Client: The target is a DUF3617 family protein from Sedimenticola: MLYHLTLTTILLLLSVASHAEGIKLTPGKWQIEVTSSMSMMPQPIIKKLEECITADQLSPAELMKDTGSCKVSDINSSGNKLSWKMICKHHGGEMAGSGQFTSQGSQMNGQMEMAMDLSGQKLTILNKWSGKRMGPCN

The starting nanobody, numbered sequentially, is: QVQLVESGGGLVQAGGSLRLSCAASGSNYERVDSGWYRQAPGKQRDFLAVIKRGGEIYYADSVKGRFTISRDNAKNTAYLQMNSLKVEDTAVYYCAAVFQKYFLMLYWGQGTQVTVSS

Folding the sequences together gives this model.
Amino acid sequence: MLYHLTLTTILLLLSVASHAEGIKLTPGKWQIEVTSSMSMMPQPIIKKLEECITADQLSPAELMKDTGSCKVSDINSSGNKLSWKMICKHHGGEMAGSGQFTSQGSQMNGQMEMAMDLSGQKLTILNKWSGKRMGPCN
Amino acid sequence: QVQLVESGGGLVQAGGSLRLSCAASGSNYERVDSGWYRQAPGKQRDFLAVIKRGGEIYYADSVKGRFTISRDNAKNTAYLQMNSLKVEDTAVYYCAAVFQKYFLMLYWGQGTQVTVSS
Repeated sequence: MLYHLTLTTILLLLSVASHAEGIKLTPGKWQIEVTSSMSMMPQPIIKKLEECITADQLSPAELMKDTGSCKVSDINSSGNKLSWKMICKHHGGEMAGSGQFTSQGSQMNGQMEMAMDLSGQKLTILNKWSGKRMGPCN
Repeated sequence: QVQLVESGGGLVQAGGSLRLSCAASGSNYERVDSGWYRQAPGKQRDFLAVIKRGGEIYYADSVKGRFTISRDNAKNTAYLQMNSLKVEDTAVYYCAAVFQKYFLMLYWGQGTQVTVSS
């Protein structure tokens, strides 16, 4: 009985560790503005996105889906905040960084800083997000 | 997912011209901005030119009027035409591709040496 209870407790602890992966969002149609900058570009790049978000939770893995070359680690969720670390690899080098994200259900903001070493020169890329829910996906 | 290969570097006399090419493979090339940078010995990598996927072009002041960036989306290739070359243009030239959705991904080529002799 003690043996069986101890084993069950270990398995339950492992299961609980797997639940802190995302932050709540209200599903719907979102407008998202992304501002990216680095010291080696003459001006920031601003992109406006419209997304239909159907999940009620956003994870860093969803942000990485389209890159194919990034791995996420050290995911921490606390209240309305989410943070993580990441490494993206490709033929021309490796970028490593961290990000944070804050949500109020129908509003979100965040940032992610990434760095790359260029033969002793540190290239830093800063990404900032601002998002607002506009209504249902129609 | 973008892979970049530069070509067209070499030795050229001062006052001469050289055209660099940057062939891209992988993801949709029409969705990236294309740029050129260079790194001289003992110096940091410097911006030269960028051509956005919509066609907008920016140059560094140091190369304005001498260098021309262009792109051919059918060939997934960007070009840097370098005219009136000077000894101080001697460097390794790097092409770059910039993809942005939720964050900026920066892809670099391996570089091509340009040497300008007097």

Consultant: The structures and binding effects discussed here, however plausible, are predictions rather than measurements.

Client: What does Leu106Val do in the binder's CDR3?

Consultant: Predicted affinity rises, making this the best design so far. Like leucine, valine rests against target Met38 and makes a backbone hydrogen bond to His90, so the contacts don't explain the gain.

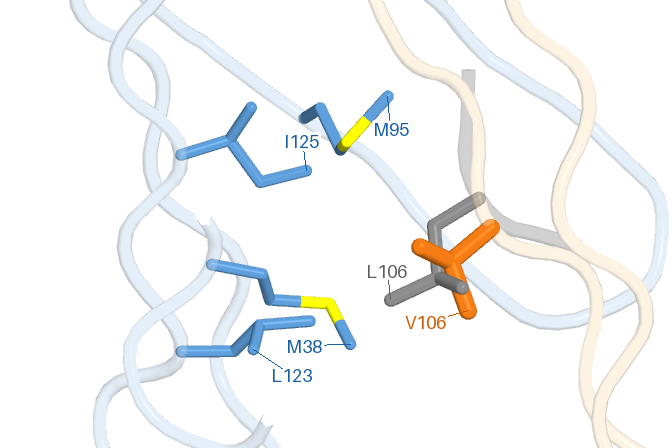
Leu106Val near target Met38 and Ile125, with the old side chain gray, the new one orange and target residues blue. Each close-up shows one of several predicted models, with close polar atoms joined by dashes; the description keeps to bonds found in a majority of the models.

Client: Keeping Val106, what about Tyr102Phe/Phe103Gly/Leu104Ala/Tyr107Leu?

Consultant: That candidate ranks far worse, and the four residues can no longer be placed reliably. Their predecessors covered target Leu63, Met112, Ile125 and His90, among others. Lost hydrophobic packing is a likely cause, but the swaps can't be separated here.

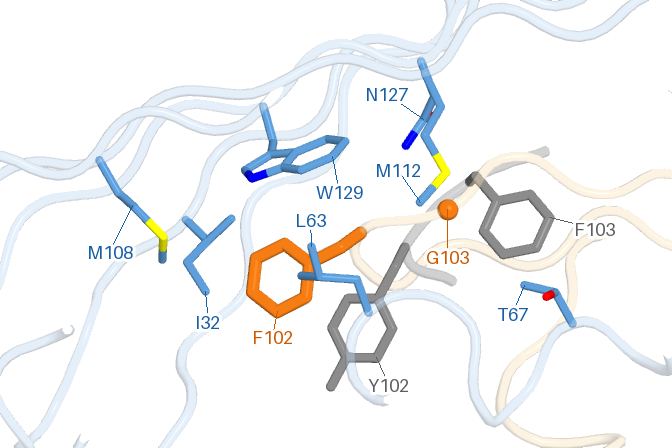
Tyr102Phe and Phe103Gly near target Leu63, Met112 and Trp129.

Client: And Phe103Gly alone?

Consultant: Predicted affinity falls sharply. The phenylalanine sits among target Met64, Thr67, Met86, Met112, Met114 and Asn127, whereas glycine only grazes Met112 and Asn127. This methionine-rich pocket apparently needs a side chain in it.

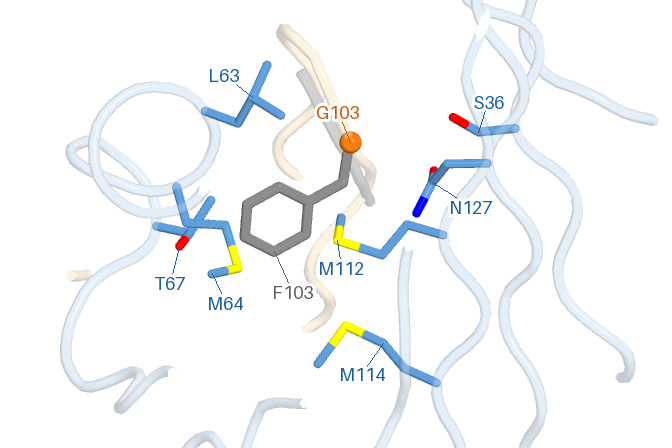
Phe103Gly near target Met64, Thr67, Met112 and Met114.

Client: How does Lys101Pro fare?

Consultant: It ranks worse. Lysine forms a salt bridge with target Asp66, while proline merely brushes Lys47 and Leu49. Losing the charge pair probably matters, and proline also restricts the backbone.

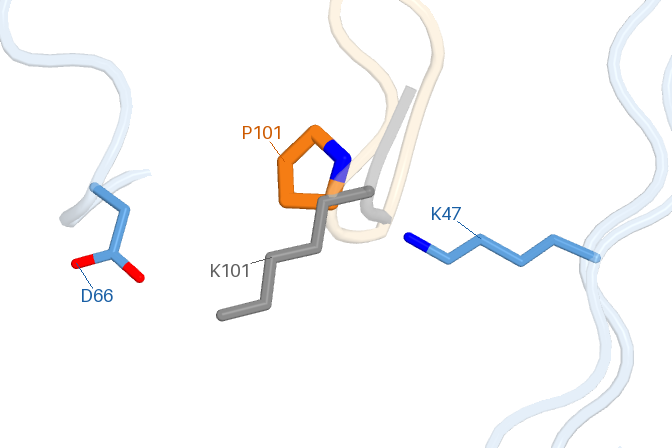
Lys101Pro near target Lys47 and Asp66.

Client: What happens with Leu104Arg?

Consultant: Predicted affinity decreases. Arginine keeps leucine's contacts with target Ser36, Ile125 and Asn127 and adds Met38 and Ile45, but binder Gln100 loses its hold on Ile45. A long, charged side chain seems to crowd this largely nonpolar spot.

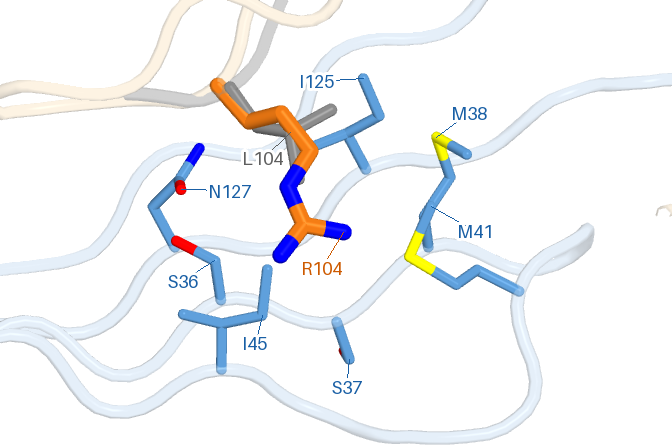
Leu104Arg near target Ser36, Met38, Ile45 and Ile125.

Client: And Leu104Tyr?

Consultant: That ranks far worse. Tyrosine also reaches target Met38 and Ile45, while binder Gln100 loses its hydrogen bonds to Ser36 and the Ile45 backbone. Bulk at 104 appears to come at its neighbor's expense.

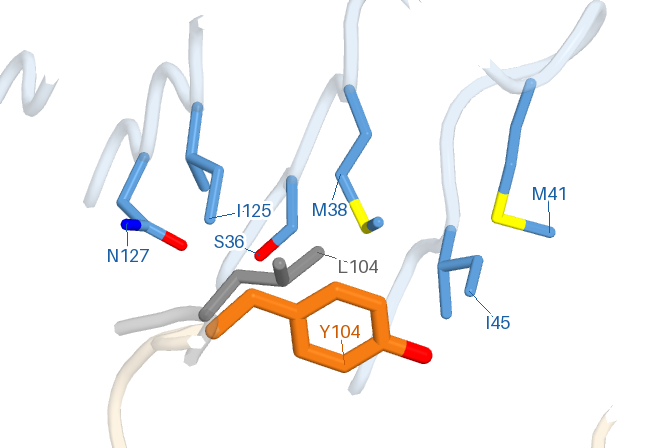
Leu104Tyr near target Ser36, Met38, Ile45 and Ile125.

Client: What about Tyr102Phe by itself?

Consultant: It is predicted to diminish binding. The ring still lies against target Leu49, Glu51 and Leu63, but the hydroxyl's hydrogen bond to Glu51 is gone. Giving that up with nothing in exchange may explain the drop.

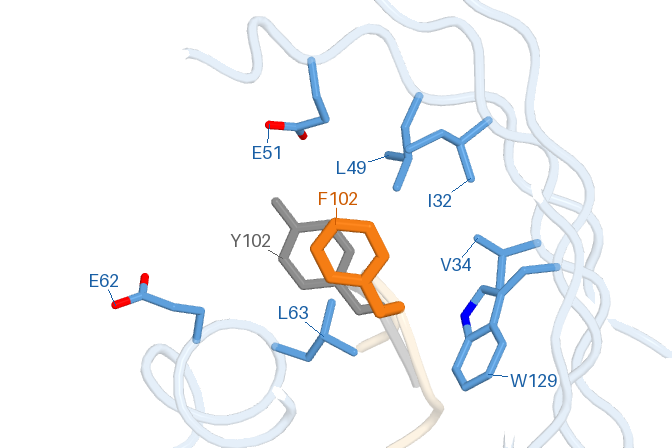
Tyr102Phe near target Leu49, Glu51 and Leu63.

Client: Does Tyr107Phe change anything?

Consultant: It is predicted to be neutral. Either ring leans on target His90, so this hydroxyl looks dispensable. Tyr107 stays.

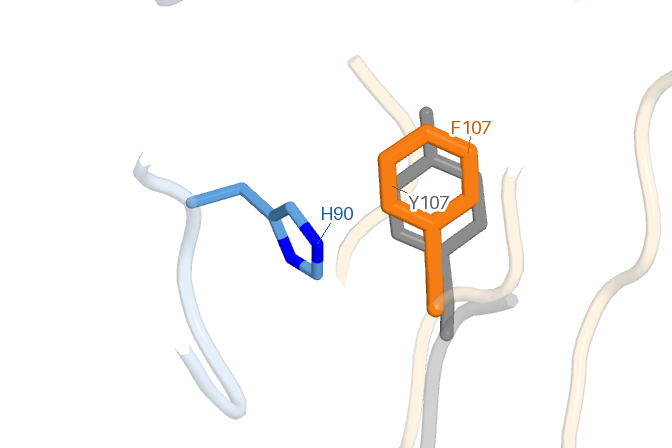
Tyr107Phe beside target His90.

Client: How about Lys101Arg/Phe103Val?

Consultant: Predicted affinity increases, and this becomes the best design so far. Arginine keeps the salt bridge to target Asp66, adds one to Glu51 and contacts Leu49. Valine fills less of the pocket than phenylalanine but still meets Thr67 and Met112. The extra charge pairing may help, though neither swap is tested alone.

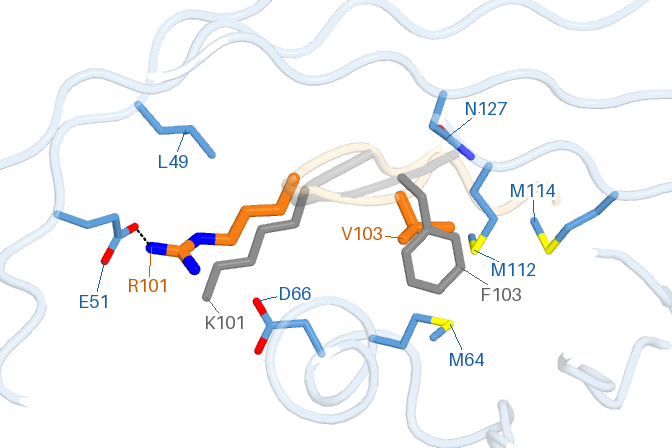
Lys101Arg and Phe103Val near target Glu51, Asp66 and Met112.

Client: On that background, what does Arg53Tyr/Gln100Leu/Leu104Gln/Val106Gln do?

Consultant: Predicted affinity drops steeply. Tyr53 removes a like-charge pairing with target Lys47, and Gln106 keeps valine's contacts. However, Leu100 loses glutamine's hydrogen bonds to Ser36 and the backbone of Val34 and Ile45. Gln104 bonds to Ser36 but leaves Met41 and Ile125. These losses plausibly outweigh the gains, though no single swap can be blamed.

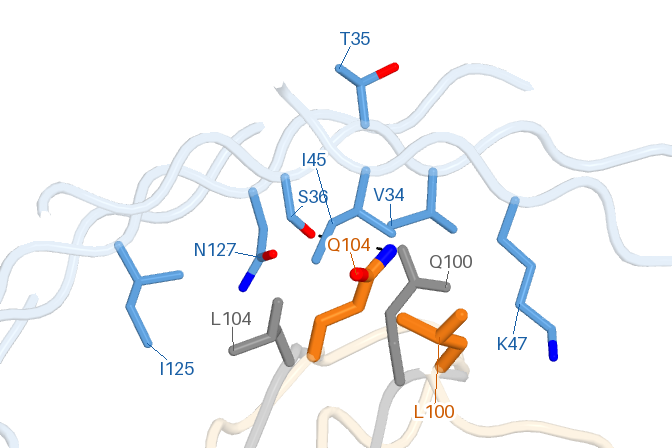
Gln100Leu and Leu104Gln near target Ser36, Ile45 and Ile125.

Client: What about Gly54Asp/Tyr58Arg in CDR2?

Consultant: The ranking hardly moves, so neither is kept. Position 54 has no lasting target contact either way. Arg58 hydrogen-bonds to target Gln43, which tyrosine only skimmed, without a net benefit for the pair.

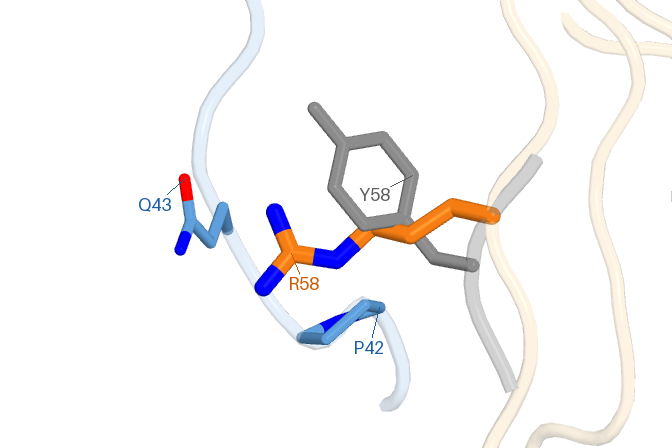
Tyr58Arg near target Pro42 and Gln43.

Client: And Asp33Val in CDR1?

Consultant: It is predicted to be deleterious. Valine sits more firmly on target Ile45, but binder Gln100, Tyr102 and Leu104 lose contacts with target Val34, Ile32 and Met41, respectively. The local gain may unsettle CDR3.

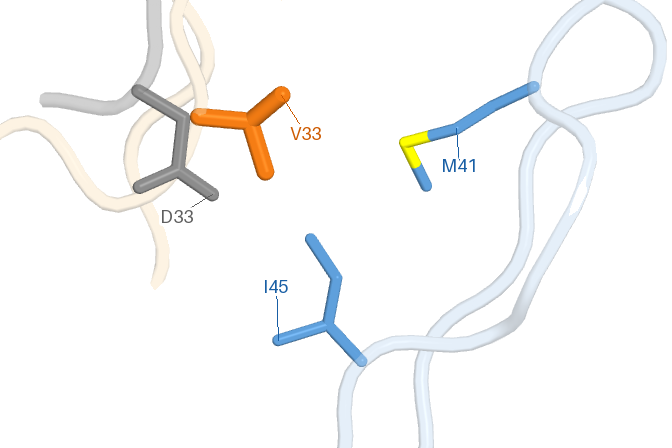
Asp33Val near target Met41 and Ile45.

Client: What comes of Tyr102Trp/Met105Asn?

Consultant: Predicted affinity is about unchanged. Tryptophan gives up target Glu51 and Leu49 but reaches Leu58, Met108 and the Trp129 side chain, perhaps compensating with nonpolar surface. Asn105 replaces packing against target Thr67 with a hydrogen bond to it.

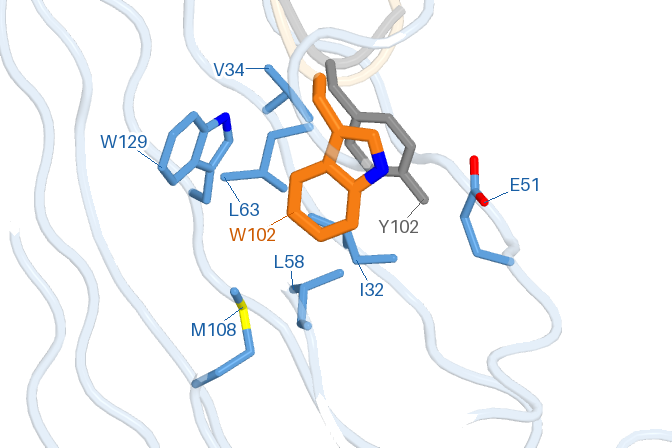
Tyr102Trp near target Ile32, Leu58, Met108 and Trp129.

Client: And Asp33Ser/Arg53Thr/Phe99Trp/Tyr102Trp?

Consultant: This candidate also ranks about the same. Trp102 again trades the hydrogen bond to target Glu51 for wider hydrophobic contact. Trp99 settles against target Asp66, Thr53 removes the like charge near Lys47, and Ser33, like aspartate, scarcely reaches Ile45. None is carried forward.

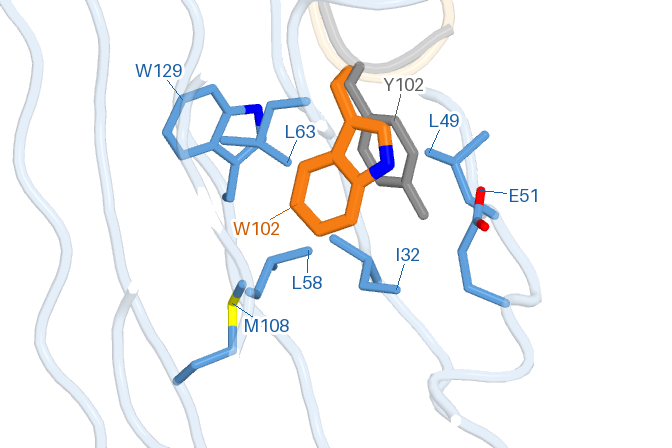
Tyr102Trp near target Leu49, Glu51, Leu63 and Trp129.

Client: What does Asp33His do?

Consultant: It is predicted to be neutral. Histidine, too, only grazes target Ile45. Binder Tyr102 loses its hydrogen bond to Glu51, suggesting that bond is not essential in this setting.

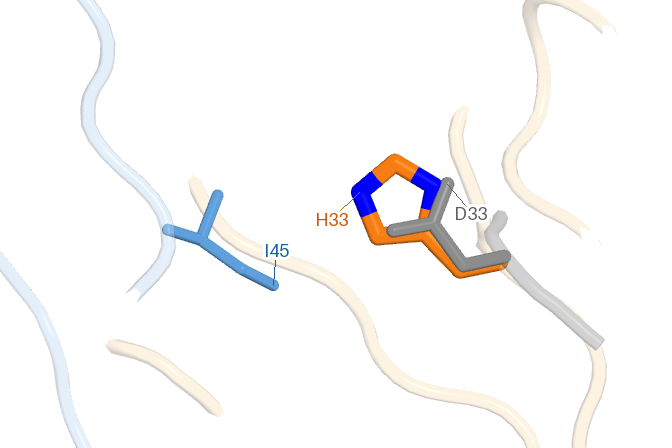
Asp33His beside target Ile45.

Client: How does Tyr107Leu fare alone?

Consultant: Predicted affinity falls. Tyrosine now makes only slight contact with target Thr67. Leucine moves against His90, but binder Val106 loses its backbone hydrogen bond to that residue, and Tyr102 its bond to Glu51. Since phenylalanine is tolerated, a ring here may help position the loop.

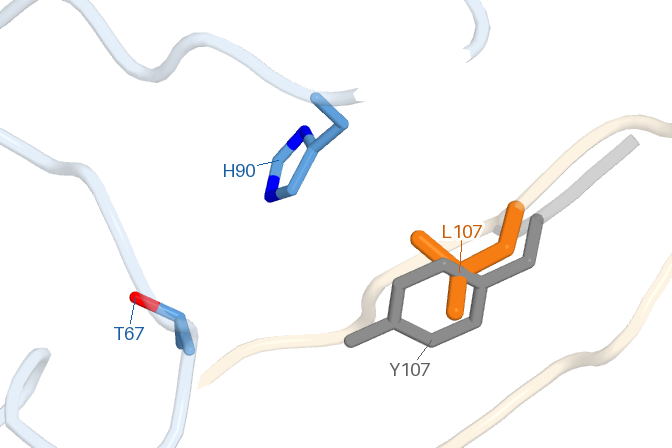
Tyr107Leu near target Thr67 and His90.

Client: What about Phe99Arg/Arg101His/Tyr102Met/Val106Thr?

Consultant: It ranks worse. His101 has a hydrogen bond to target Glu51 in place of arginine's salt bridges, and Met102 loses Leu49, Glu51 and Leu63. Contacts at 99 and 106 are unchanged, so 101 and 102 are the likelier causes.

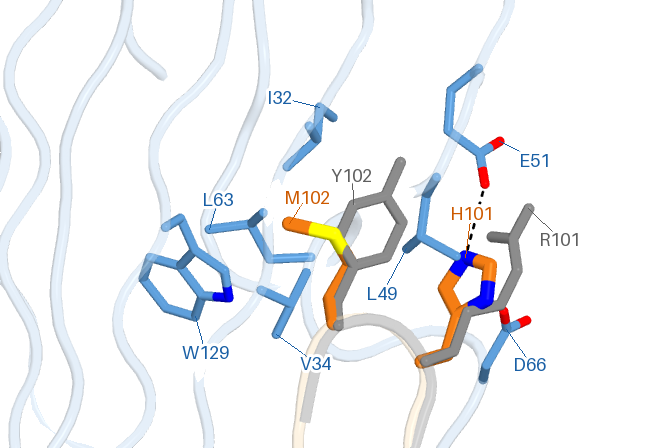
Arg101His and Tyr102Met near target Glu51, Leu63 and Asp66.

Client: And Ser34Phe/Lys52Leu/Tyr58Arg/Val98Ile?

Consultant: That is predicted to boost binding, and it becomes the best design so far. Leu52 meets target Ile45, where lysine had no stable contact, and Arg58 hydrogen-bonds to the backbone of Gln43 and Pro44. Ile98 lightly touches Met41 and Ile45, while position 34 remains out of contact. A closer fit along this target loop may explain the gain, but the credit is shared, and Arg58 brought no net gain alongside Asp54.

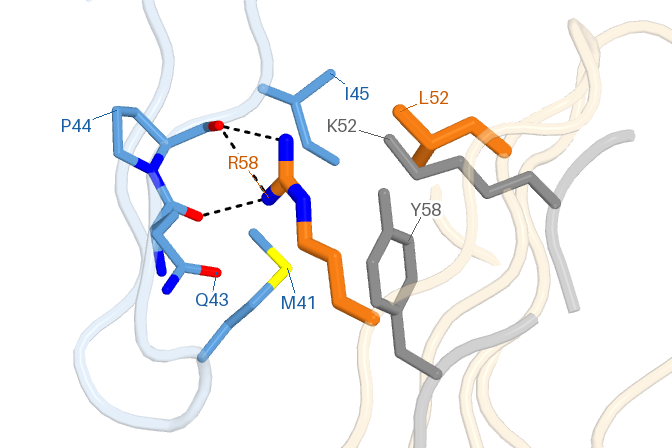
Lys52Leu and Tyr58Arg near target Gln43, Pro44 and Ile45.

Client: Which design is best overall?

Consultant: That last one, which ranks far better than the start and has a confidently predicted interface. It carries Ser34Phe/Lys52Leu/Tyr58Arg/Val98Ile/Lys101Arg/Phe103Val/Leu106Val.

Its sequence is: QVQLVESGGGLVQAGGSLRLSCAASGSNYERVDFGWYRQAPGKQRDFLAVILRGGEIRYADSVKGRFTISRDNAKNTAYLQMNSLKVEDTAVYYCAAIFQRYVLMVYWGQGTQVTVSS

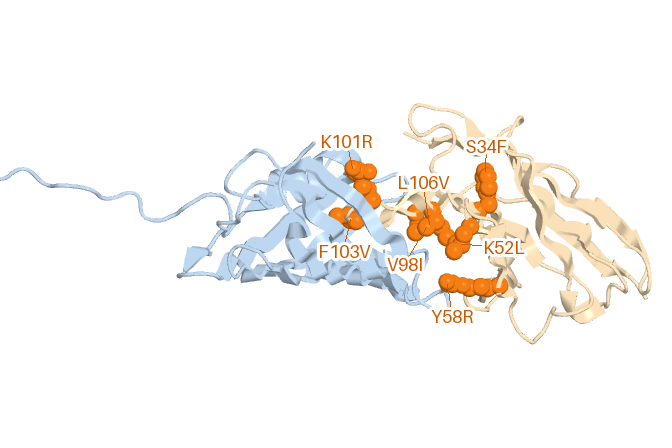
The final complex, with the target pale blue, the binder pale orange and side chains that differ from the start as orange spheres.

Client: So what does this target want from a binder?

Consultant: The predictions favor an interface led by CDR3, with backbone hydrogen bonds from binder positions 102, 104 and 106 to target Trp129, Asn127 and His90. They favor glutamine at 100 to bond with target Ser36 and Ile45, and a positive charge at 101, where arginine reaches both Glu51 and Asp66. Tyrosine suits 102, with tryptophan tolerated in combinations. The methionine-rich pocket calls for a hydrophobic side chain at 103, and valine suffices alongside Arg101. Leucine is favored at 104, valine at 106 and an aromatic ring at 107.

Outside CDR3, binder Tyr37, Arg45, Phe47 and Trp108 cover the target's Met40 to Pro42 loop and Leu118, although none was varied. Leu52 and Arg58 extend that surface in the best combination.

The predictions disfavor valine at 33, proline at 101, phenylalanine at 102, glycine at 103, arginine or tyrosine at 104 and leucine at 107. A side chain that gains contacts can still rank worse when its neighbors lose theirs.